# Reshaping a nanobody against Sphingomonas homogentisate 1,2-dioxygenase

The surface this nanobody covers is mostly loops, rich in alanine and threonine, with a proline in one loop and a leucine from a nearby strand. It belongs to homogentisate 1,2-dioxygenase from Sphingomonas, and the sequence here may be a single domain of that protein.

Target: MLLATLIALSLPQAAAASPACPATPVDLPRGMEQWRRPTAITAAATAAKPVLLTSGLAVRATLLPVSRVTFAAPPAKPGAATSHGGLFAFDVARAGRYRVALGSAAWIDVLRGTTPVASATHGHGPSCSTIRKMVDFDLKPGRHLLQIAGSEATVVTLMVTPVD

Starting nanobody: QVQLVESGGGLVQAGGSLRLSCAASGIIFRLSIMAWYRQDPGKQRALVARIYANGYTNYDDSVKGRFTISRDNAKNTVHLQMNSLKPEDTAVYYCNALDGESLDEYWGQGTQVTVSS

The predicted pose of the binder on its target:
């Protein structure tokens, strides 16, 4: 009577090498070709002295302690008292869908004047793109305000661009 | 042209009350953000209370429970009810508006509040 206990040596499955992000940058969504070339700006504390974004260009924005920001409408998700935020403006030339993209977690509101615009869709950025969040809005021509709230990070990459 | 005209300031004994009023013209008042600020000599203006277009309010911690901001969109006025006044509430009080369409900021000329002990 041979009790052959086959101890299957469970080799630790080498964690299949997680597909690391490729060394070459992944393709970005249409209209976001400038995402990887941000220029530095500082967020505005109030809407009265706006910091103007250029549609289709990315910025690396220094945010403010939320206590120093005067929002033009209460943020839908204000975040912790220790969080960061700020204000930006952008001009819509043609009615259509516009995307706000962020490189890190924060809450986004888009306003016409002091009136919030409901988002059309939202989602994550493509894998390996460094885009964390994308929120799309159907906008009419004119100046809009972008409110950022609830950021743990003091610096955020962001962009506004048409998507249609 | 935009005008913000404050009234209701003056001299009052500690523990007393005042009601400040600000009449606004030349702005889209129902969409505007209205606020009261105070200024002490040699200091920058500091927020006392703010009221948003949707009626949401913010207060400085030192005035919570004693001051109430309100708006009357029919009369284009914002008010600050100041109760349980203290000598440290003595300041010049300014009406402030952020226009609901242009987002331009406007200031009144200020009204003196003096609280005697």
């Amino acid at each position: 009577m041979l009790l052959a206990t086959l101890i299957a040596l469970s080799l630790p499955q080498a964690a299949a090498a997680s597909p690391a992000c490729p060394a070459t940058p992944v393709d970005l969504p249409r209209g976001m070709e400038q995402w990887r070339r941000p220029t530095a700006i500082t967020a505005a504390a109030t809407a009265a002295k706006p910091v103007l974004l250029t549609s289709g260009l990315a910025v690396r924005a220094t945010l403010l302690p939320v206590s120093r920001v005067t929002f033009a409408a209460p943020p839908a998700k204000p975040g912790a008292a220790t969080s960061h935020g700020g204000l930006f403006a952008f001009d819509v030339a043609r009615a259509g869908r516009y995307r706000v993209a962020l490189g890190s977690a924060a809450w986004i509101d888009v306003l016409r004047g002091t009136t919030p615009v409901a988002s059309a869709t939202h989602g994550h950025g493509p894998s390996c793109s460094t885009i964390r969040k994308m929120v799309d809005f159907d906008l009419k021509p004119g100046r809009h305000l972008l409110q950022i709230a609830g950021s743990e990070a003091t610096v955020v990459t962001l962009m506004v661009t048409p998507v249609d | 042209q935009v005008q913000l005209v404050e009234s209701g300031g003056g001299l009052v004994q500690a523990g007393g009350s005042l009601r400040l009023s600000c009449a606004a013209s030349g702005i889209i008042f129902r969409l505007s953000i209205m606020a009261w600020y105070r200024q002490d000599p040699g200091k920058q203006r500091a927020l006392v209370a703010r009221i948003y277009a949707n009626g949401y309010t913010n207060y400085d911690d030192s005035v919570k429970g004693r001051f109430t901001i309100s708006r009357d969109n029919a009369k284009n006025t914002v008010h600050l009810q100041m109760n349980s006044l203290k000598p440290e509430d003595t300041a010049v009080y300014y009406c402030n508006a952020l226009d609901g369409e242009s987002l331009d900021e406007y200031w009144g000329q200020g009204t003196q509040v003096t609280v005697s002990s």

All structures and binding outcomes here are computed, and none has been tested by experiment. Residues are numbered sequentially along each chain, without an antibody numbering scheme.

In the starting model, the binder's CDR2 loop lies along target residues T70 to P74. CDR1 reaches the target's A72 and T114, while CDR3 meets its A47, A48, G113, T114 and L145. Each candidate is built from the best design so far, the parent, and compared with it. Every replacement is in the binder.

## G100→W and E105→K

In CDR3, G100 shares a backbone-to-backbone hydrogen bond with target T114, and E105 rests against target A48. Should G100→W with E105→K bind worse than the parent?

Yes, predicted binding is far worse, and the candidate has no reliable placement on the target. Tryptophan may crowd the close backbone approach, but the charge reversal could also contribute.

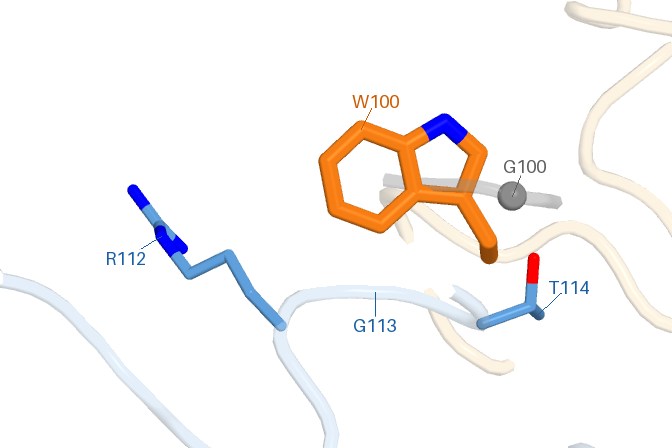
G100→W beside target R112, G113 and T114, with the old side chain gray, the new one orange and target residues blue. Throughout, dashed lines are the polar contacts of just the one model drawn; some don't hold up in repeat predictions, and the text doesn't count them.

## R50→W

R50, in CDR2, leans on target T70. Does R50→W improve binding?

No, predicted binding is on a par, so the parent stays. Tryptophan still meets T70. Binder Y52 and N54 pick up contacts with target F71 and P74 respectively, and binder G100 adds hydrogen bonding to target T114, while binder L103 leaves target A47. A positive charge appears dispensable here.

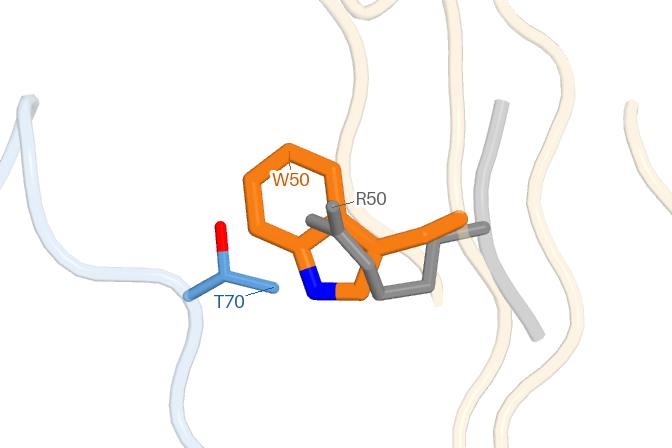
R50→W beside target T70.

## Y52→G

Y52, in CDR2, hydrogen-bonds to the backbone of target F71 and lies across the target's A72, A73 and P74. Is Y52→G affinity-enhancing, affinity-reducing or neutral?

It is predicted to be strongly affinity-reducing, and no convincing complex emerges. Glycine removes both the ring and its hydroxyl, probably taking away an anchor on this target loop.

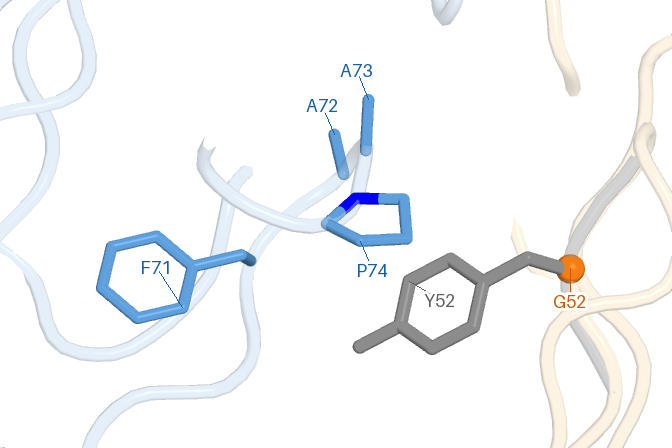
Y52→G overlaid on the parent's pose, with target F71, A72, A73 and P74.

## G100→K

G100 holds target T114 through its backbone. How does G100→K change affinity?

It probably lowers it sharply, leaving the binder's position uncertain. Glycine fits tight spaces and adopts backbone angles that other residues resist, and either property could be needed for this hydrogen bond.

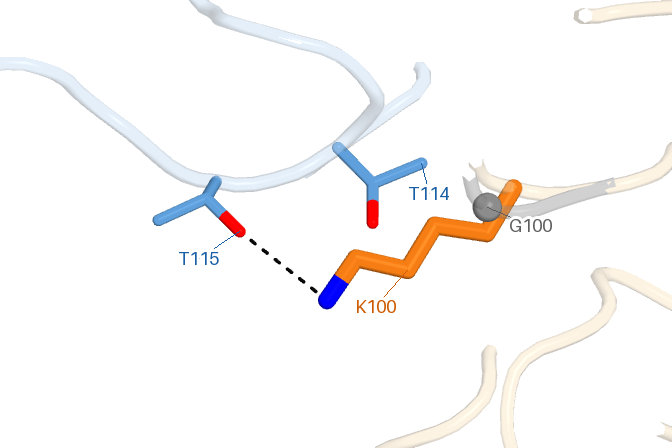
G100→K beside target T114 and T115.

## E101→T

E101, in CDR3, only grazes target G113. Should E101→T weaken binding?

Yes, the candidate is expected to bind far worse, and it cannot be placed with confidence. So slight a contact does not explain so large a loss.

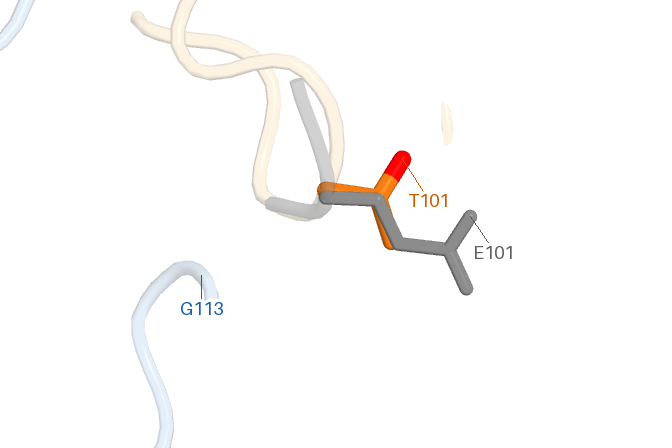
E101→T beside target G113.

## L31→P

The backbone of L31, in CDR1, hydrogen-bonds to target T114. Does the L31→P version bind better than the parent?

No, predicted binding declines, and the model offers no dependable contacts. Proline restricts the backbone and may bend CDR1 away from its hydrogen-bonding position.

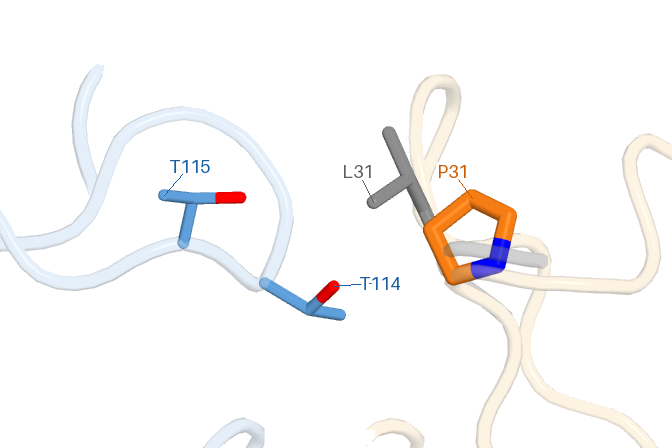
L31→P beside target T114 and T115.

## L31→N and E105→D

L31 bonds through its backbone to target T114, while E105 sits against target A48. Do L31→N and E105→D together enhance affinity, reduce it or leave it alone?

They greatly reduce modeled affinity, with no clear binding arrangement. Asparagine might unsettle CDR1, or the shorter aspartate might fall short of A48, but the two effects cannot be separated.

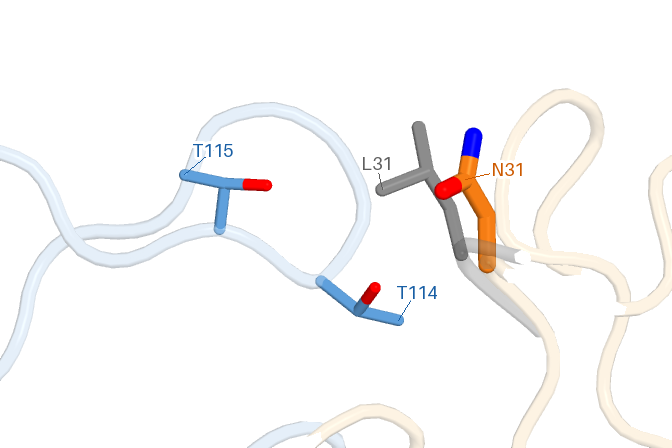
L31→N beside target T114 and T115.

## I33→L and Y52→D

I33, in CDR1, touches target A72 and T114, and Y52 covers the target stretch from F71 to P74. What do I33→L and Y52→D do to affinity?

They probably lower it a great deal, and no trustworthy pose remains. A small, charged aspartate seems a poor match for alanine and proline, although leucine's different branching may share the blame.

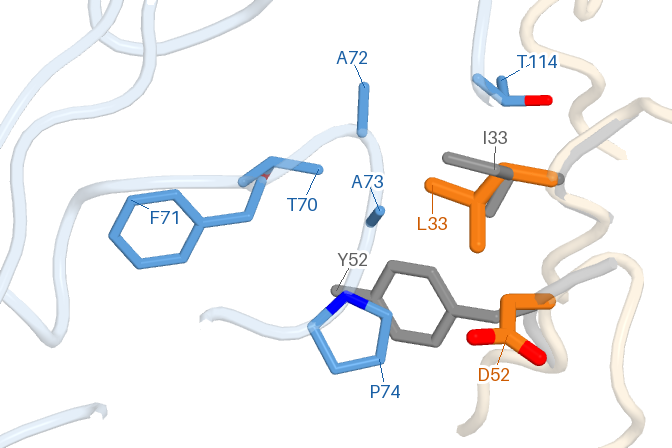
I33→L and Y52→D overlaid on the parent's pose, with target T70 to P74 and T114.

## Y52→W

Y52 combines a hydrogen bond to target F71 with packing along target A72 to P74. Should Y52→W bind worse than the parent?

No, it is predicted to bind better, and this candidate becomes the parent. Tryptophan keeps the bond to the F71 backbone and the contact with P74, though it loses those with A72 and A73. Its ring NH can donate a hydrogen bond, and its broader aromatic face may suit proline better.

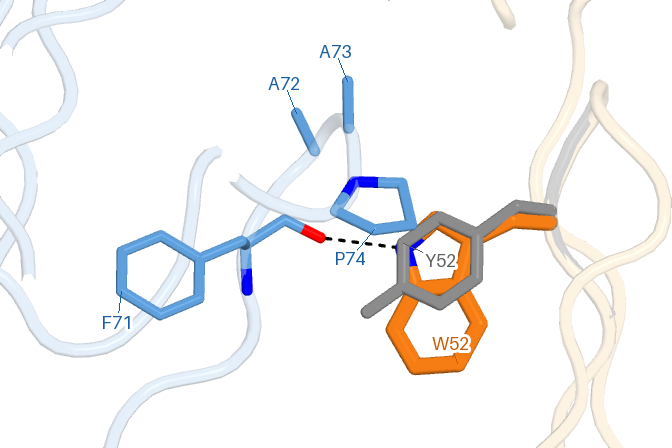
Y52→W beside target F71, A72, A73 and P74.

## L98→K

L98, in CDR3, nestles against target A48. Does L98→K improve on the new parent?

No, computed binding declines steeply, and the complex is no longer well defined. Alanine's methyl group offers nothing to offset a partly buried charge, which may be why leucine fits better.

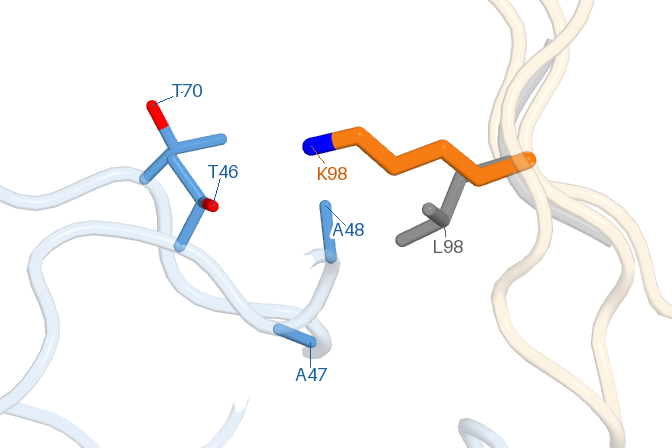
L98→K beside target T46, A47, A48 and T70.

## Y56→E and N58→K

In CDR2, Y56 lies against target P74, while N58 makes no consistent target contact. Is Y56→E with N58→K affinity-enhancing, affinity-reducing or neutral?

The pair is predicted to enhance affinity, and both replacements join W52 in the parent. Glutamate still meets P74, lysine just brushes target S67, and binder W52 gains contact with target A73. The new opposite charges might steady this part of CDR2, but neither replacement can be credited alone.

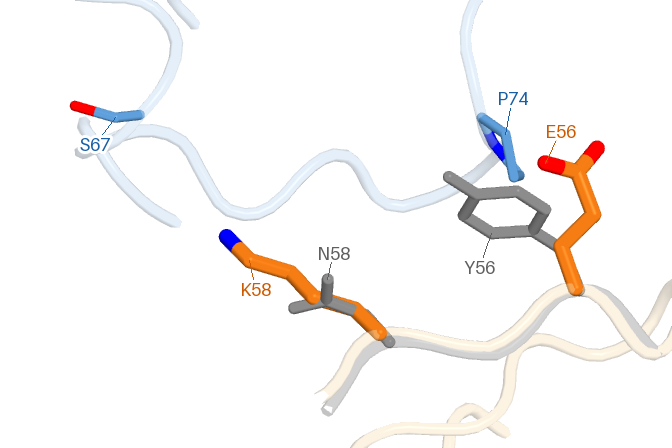
Y56→E and N58→K with target S67 and P74.

## N54→D

In this parent, N54 of CDR2 also presses against target P74. How does N54→D affect affinity?

It probably lowers it substantially. Aspartate only skims P74. Because the two side chains are nearly the same size, charge is the likely cause: a carboxylate is costly to strip of water beside proline, and it may repel the binder's own E56.

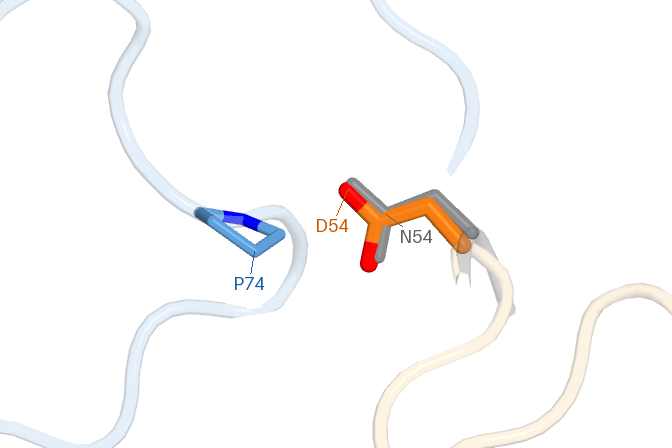
N54→D beside target P74.

## I33→V

I33 contacts both A72 and T114 on the target. Should we expect weaker binding from I33→V?

No, predicted binding is better, and V33 is carried forward. Valine keeps A72 and gives up T114, while binder L98 shifts from target A48 to A72. Trimming one carbon may let the binder settle more snugly around that alanine.

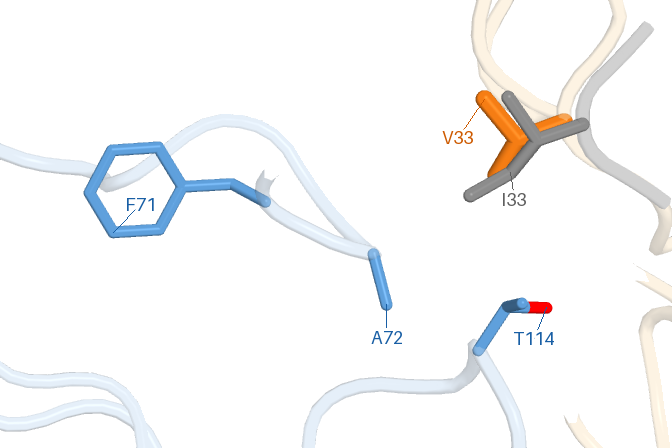
I33→V beside target F71, A72 and T114.

## R50→A

R50 still rests on target T70. Does R50→A give better binding than the parent?

No, modeled binding is far worse. Alanine makes no lasting target contact, binder N54 loses target P74, and binder L103 loses target A47. Gains elsewhere do not compensate: binder K58 hydrogen-bonds to the backbone of target V69, and binder L98 and E105 meet target A48. Since tryptophan is tolerated in the starting design, reach probably matters more than charge here.

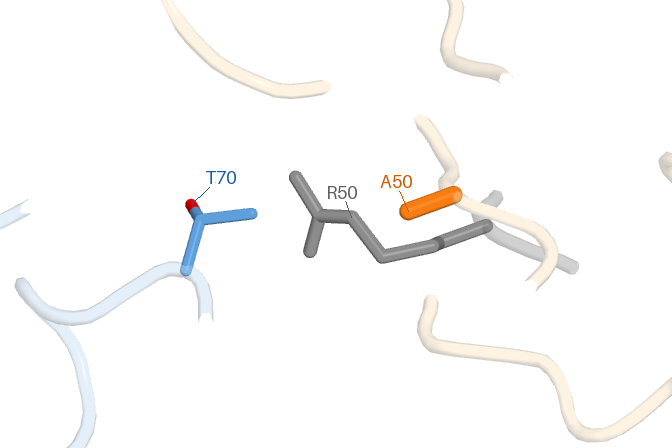
R50→A beside target T70.

## G100→K in the current parent

G100 now has an additional hydrogen bond from its backbone to target T114, alongside the backbone-to-backbone one. In this setting, does G100→K enhance affinity, reduce it or make no difference?

It again reduces predicted affinity sharply, with no credible pose. The gains in CDR1 and CDR2 apparently do not relieve the need for glycine.

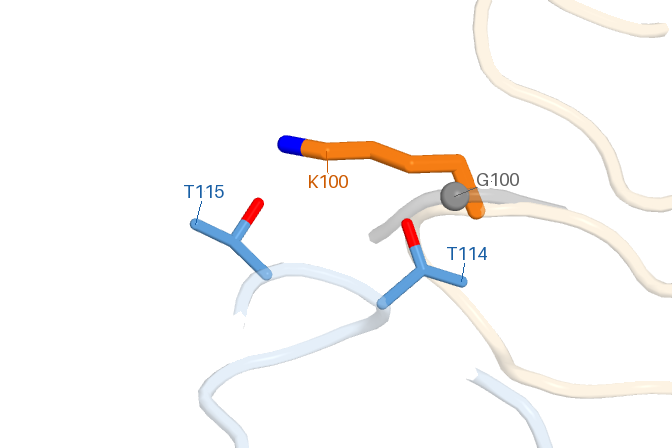
G100→K with target T114 and T115.

## L103→K

L103, in CDR3, fits against the target's A47, G113 and L145. What does L103→K do to affinity?

It probably causes a large drop, and the binder's placement becomes unreliable. This patch is largely nonpolar, so it likely suits a branched hydrocarbon far better than a chain with a charged tip.

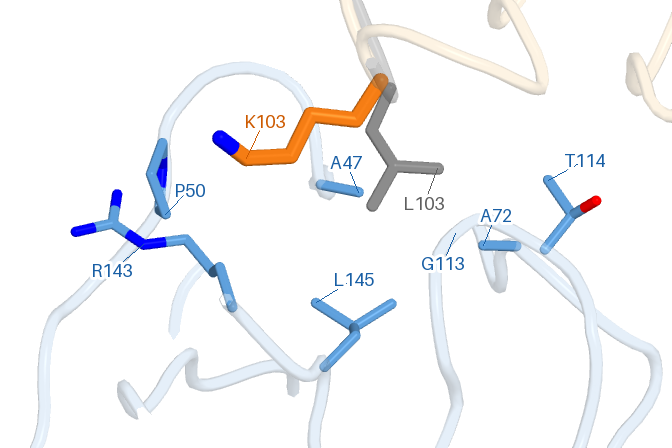
L103→K overlaid on the parent's pose, with target residues including A47, G113, R143 and L145.

## E56→F and G100→K

E56 touches target P74, and G100 hydrogen-bonds to target T114. Should E56→F with G100→K bind less well than the parent?

Yes, it is predicted to bind far less well, and no firm picture of the interface emerges. G100→K alone causes a large loss in this parent, so the candidate says little about phenylalanine at position 56.

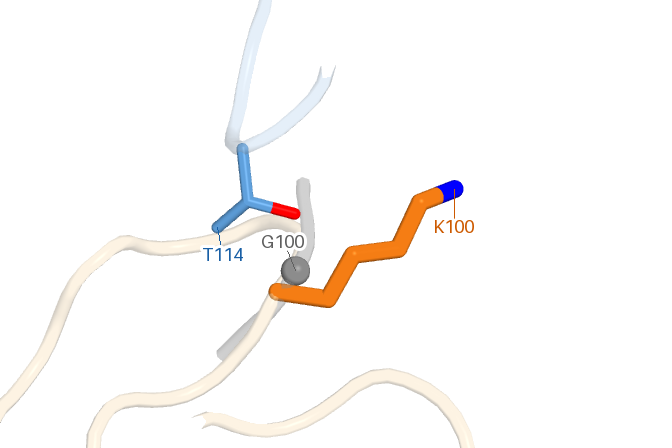
G100→K beside target T114.

## D99→E

D99, in CDR3, makes only glancing contact with target T114. Does D99→E improve binding?

No, computed binding is about the same, and the parent keeps D99. Glutamate touches T114 just as lightly, so an extra carbon with the same charge seems to matter little.

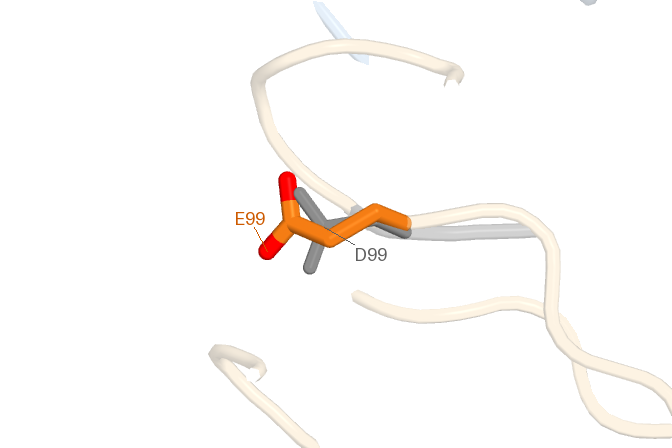
D99→E, with no target residue close enough to draw.

## What this target wants from a binder

The best design carries I33→V, Y52→W, Y56→E and N58→K. It is predicted to bind far better than the starting nanobody, and its interface is modeled with confidence.

Final nanobody: QVQLVESGGGLVQAGGSLRLSCAASGIIFRLSVMAWYRQDPGKQRALVARIWANGETKYDDSVKGRFTISRDNAKNTVHLQMNSLKPEDTAVYYCNALDGESLDEYWGQGTQVTVSS

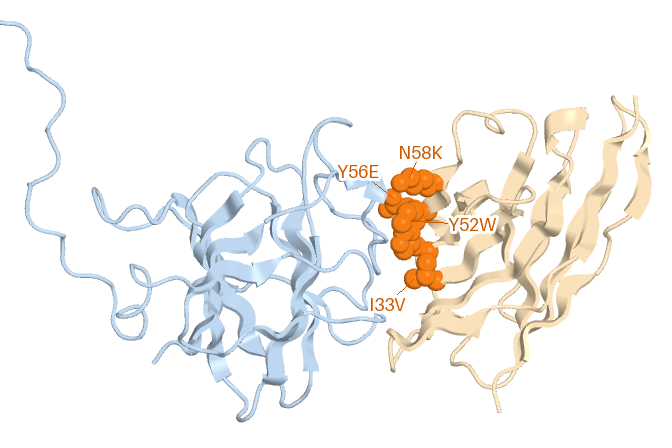
The final complex, with the target pale blue, the binder pale orange and the side chains that differ from the start as orange spheres.

Along the target loop from T70 to P74, the predictions favor an aromatic hydrogen-bond donor at binder position 52, with tryptophan ahead of tyrosine. Binder position 50 appears to need enough size to reach T70, and neutral asparagine is preferred to aspartate at 54. The binder's E56 and K58 are supported as a pair. Target A72 is best served by a compact valine at binder position 33, alongside leucine at 98.

Around target T114, the predictions favor backbone hydrogen bonds from binder L31 and G100, while binder L103 covers the nonpolar patch at target A47, G113 and L145. Binder E101 is also worth keeping, although its contacts do not show why.

The changes the predictions warn against in the binder are lysine at 98, 100 or 103, proline at 31, and a very small side chain at 50 or 52. Overall, they favor close nonpolar packing and hydrogen bonds to the target's backbone.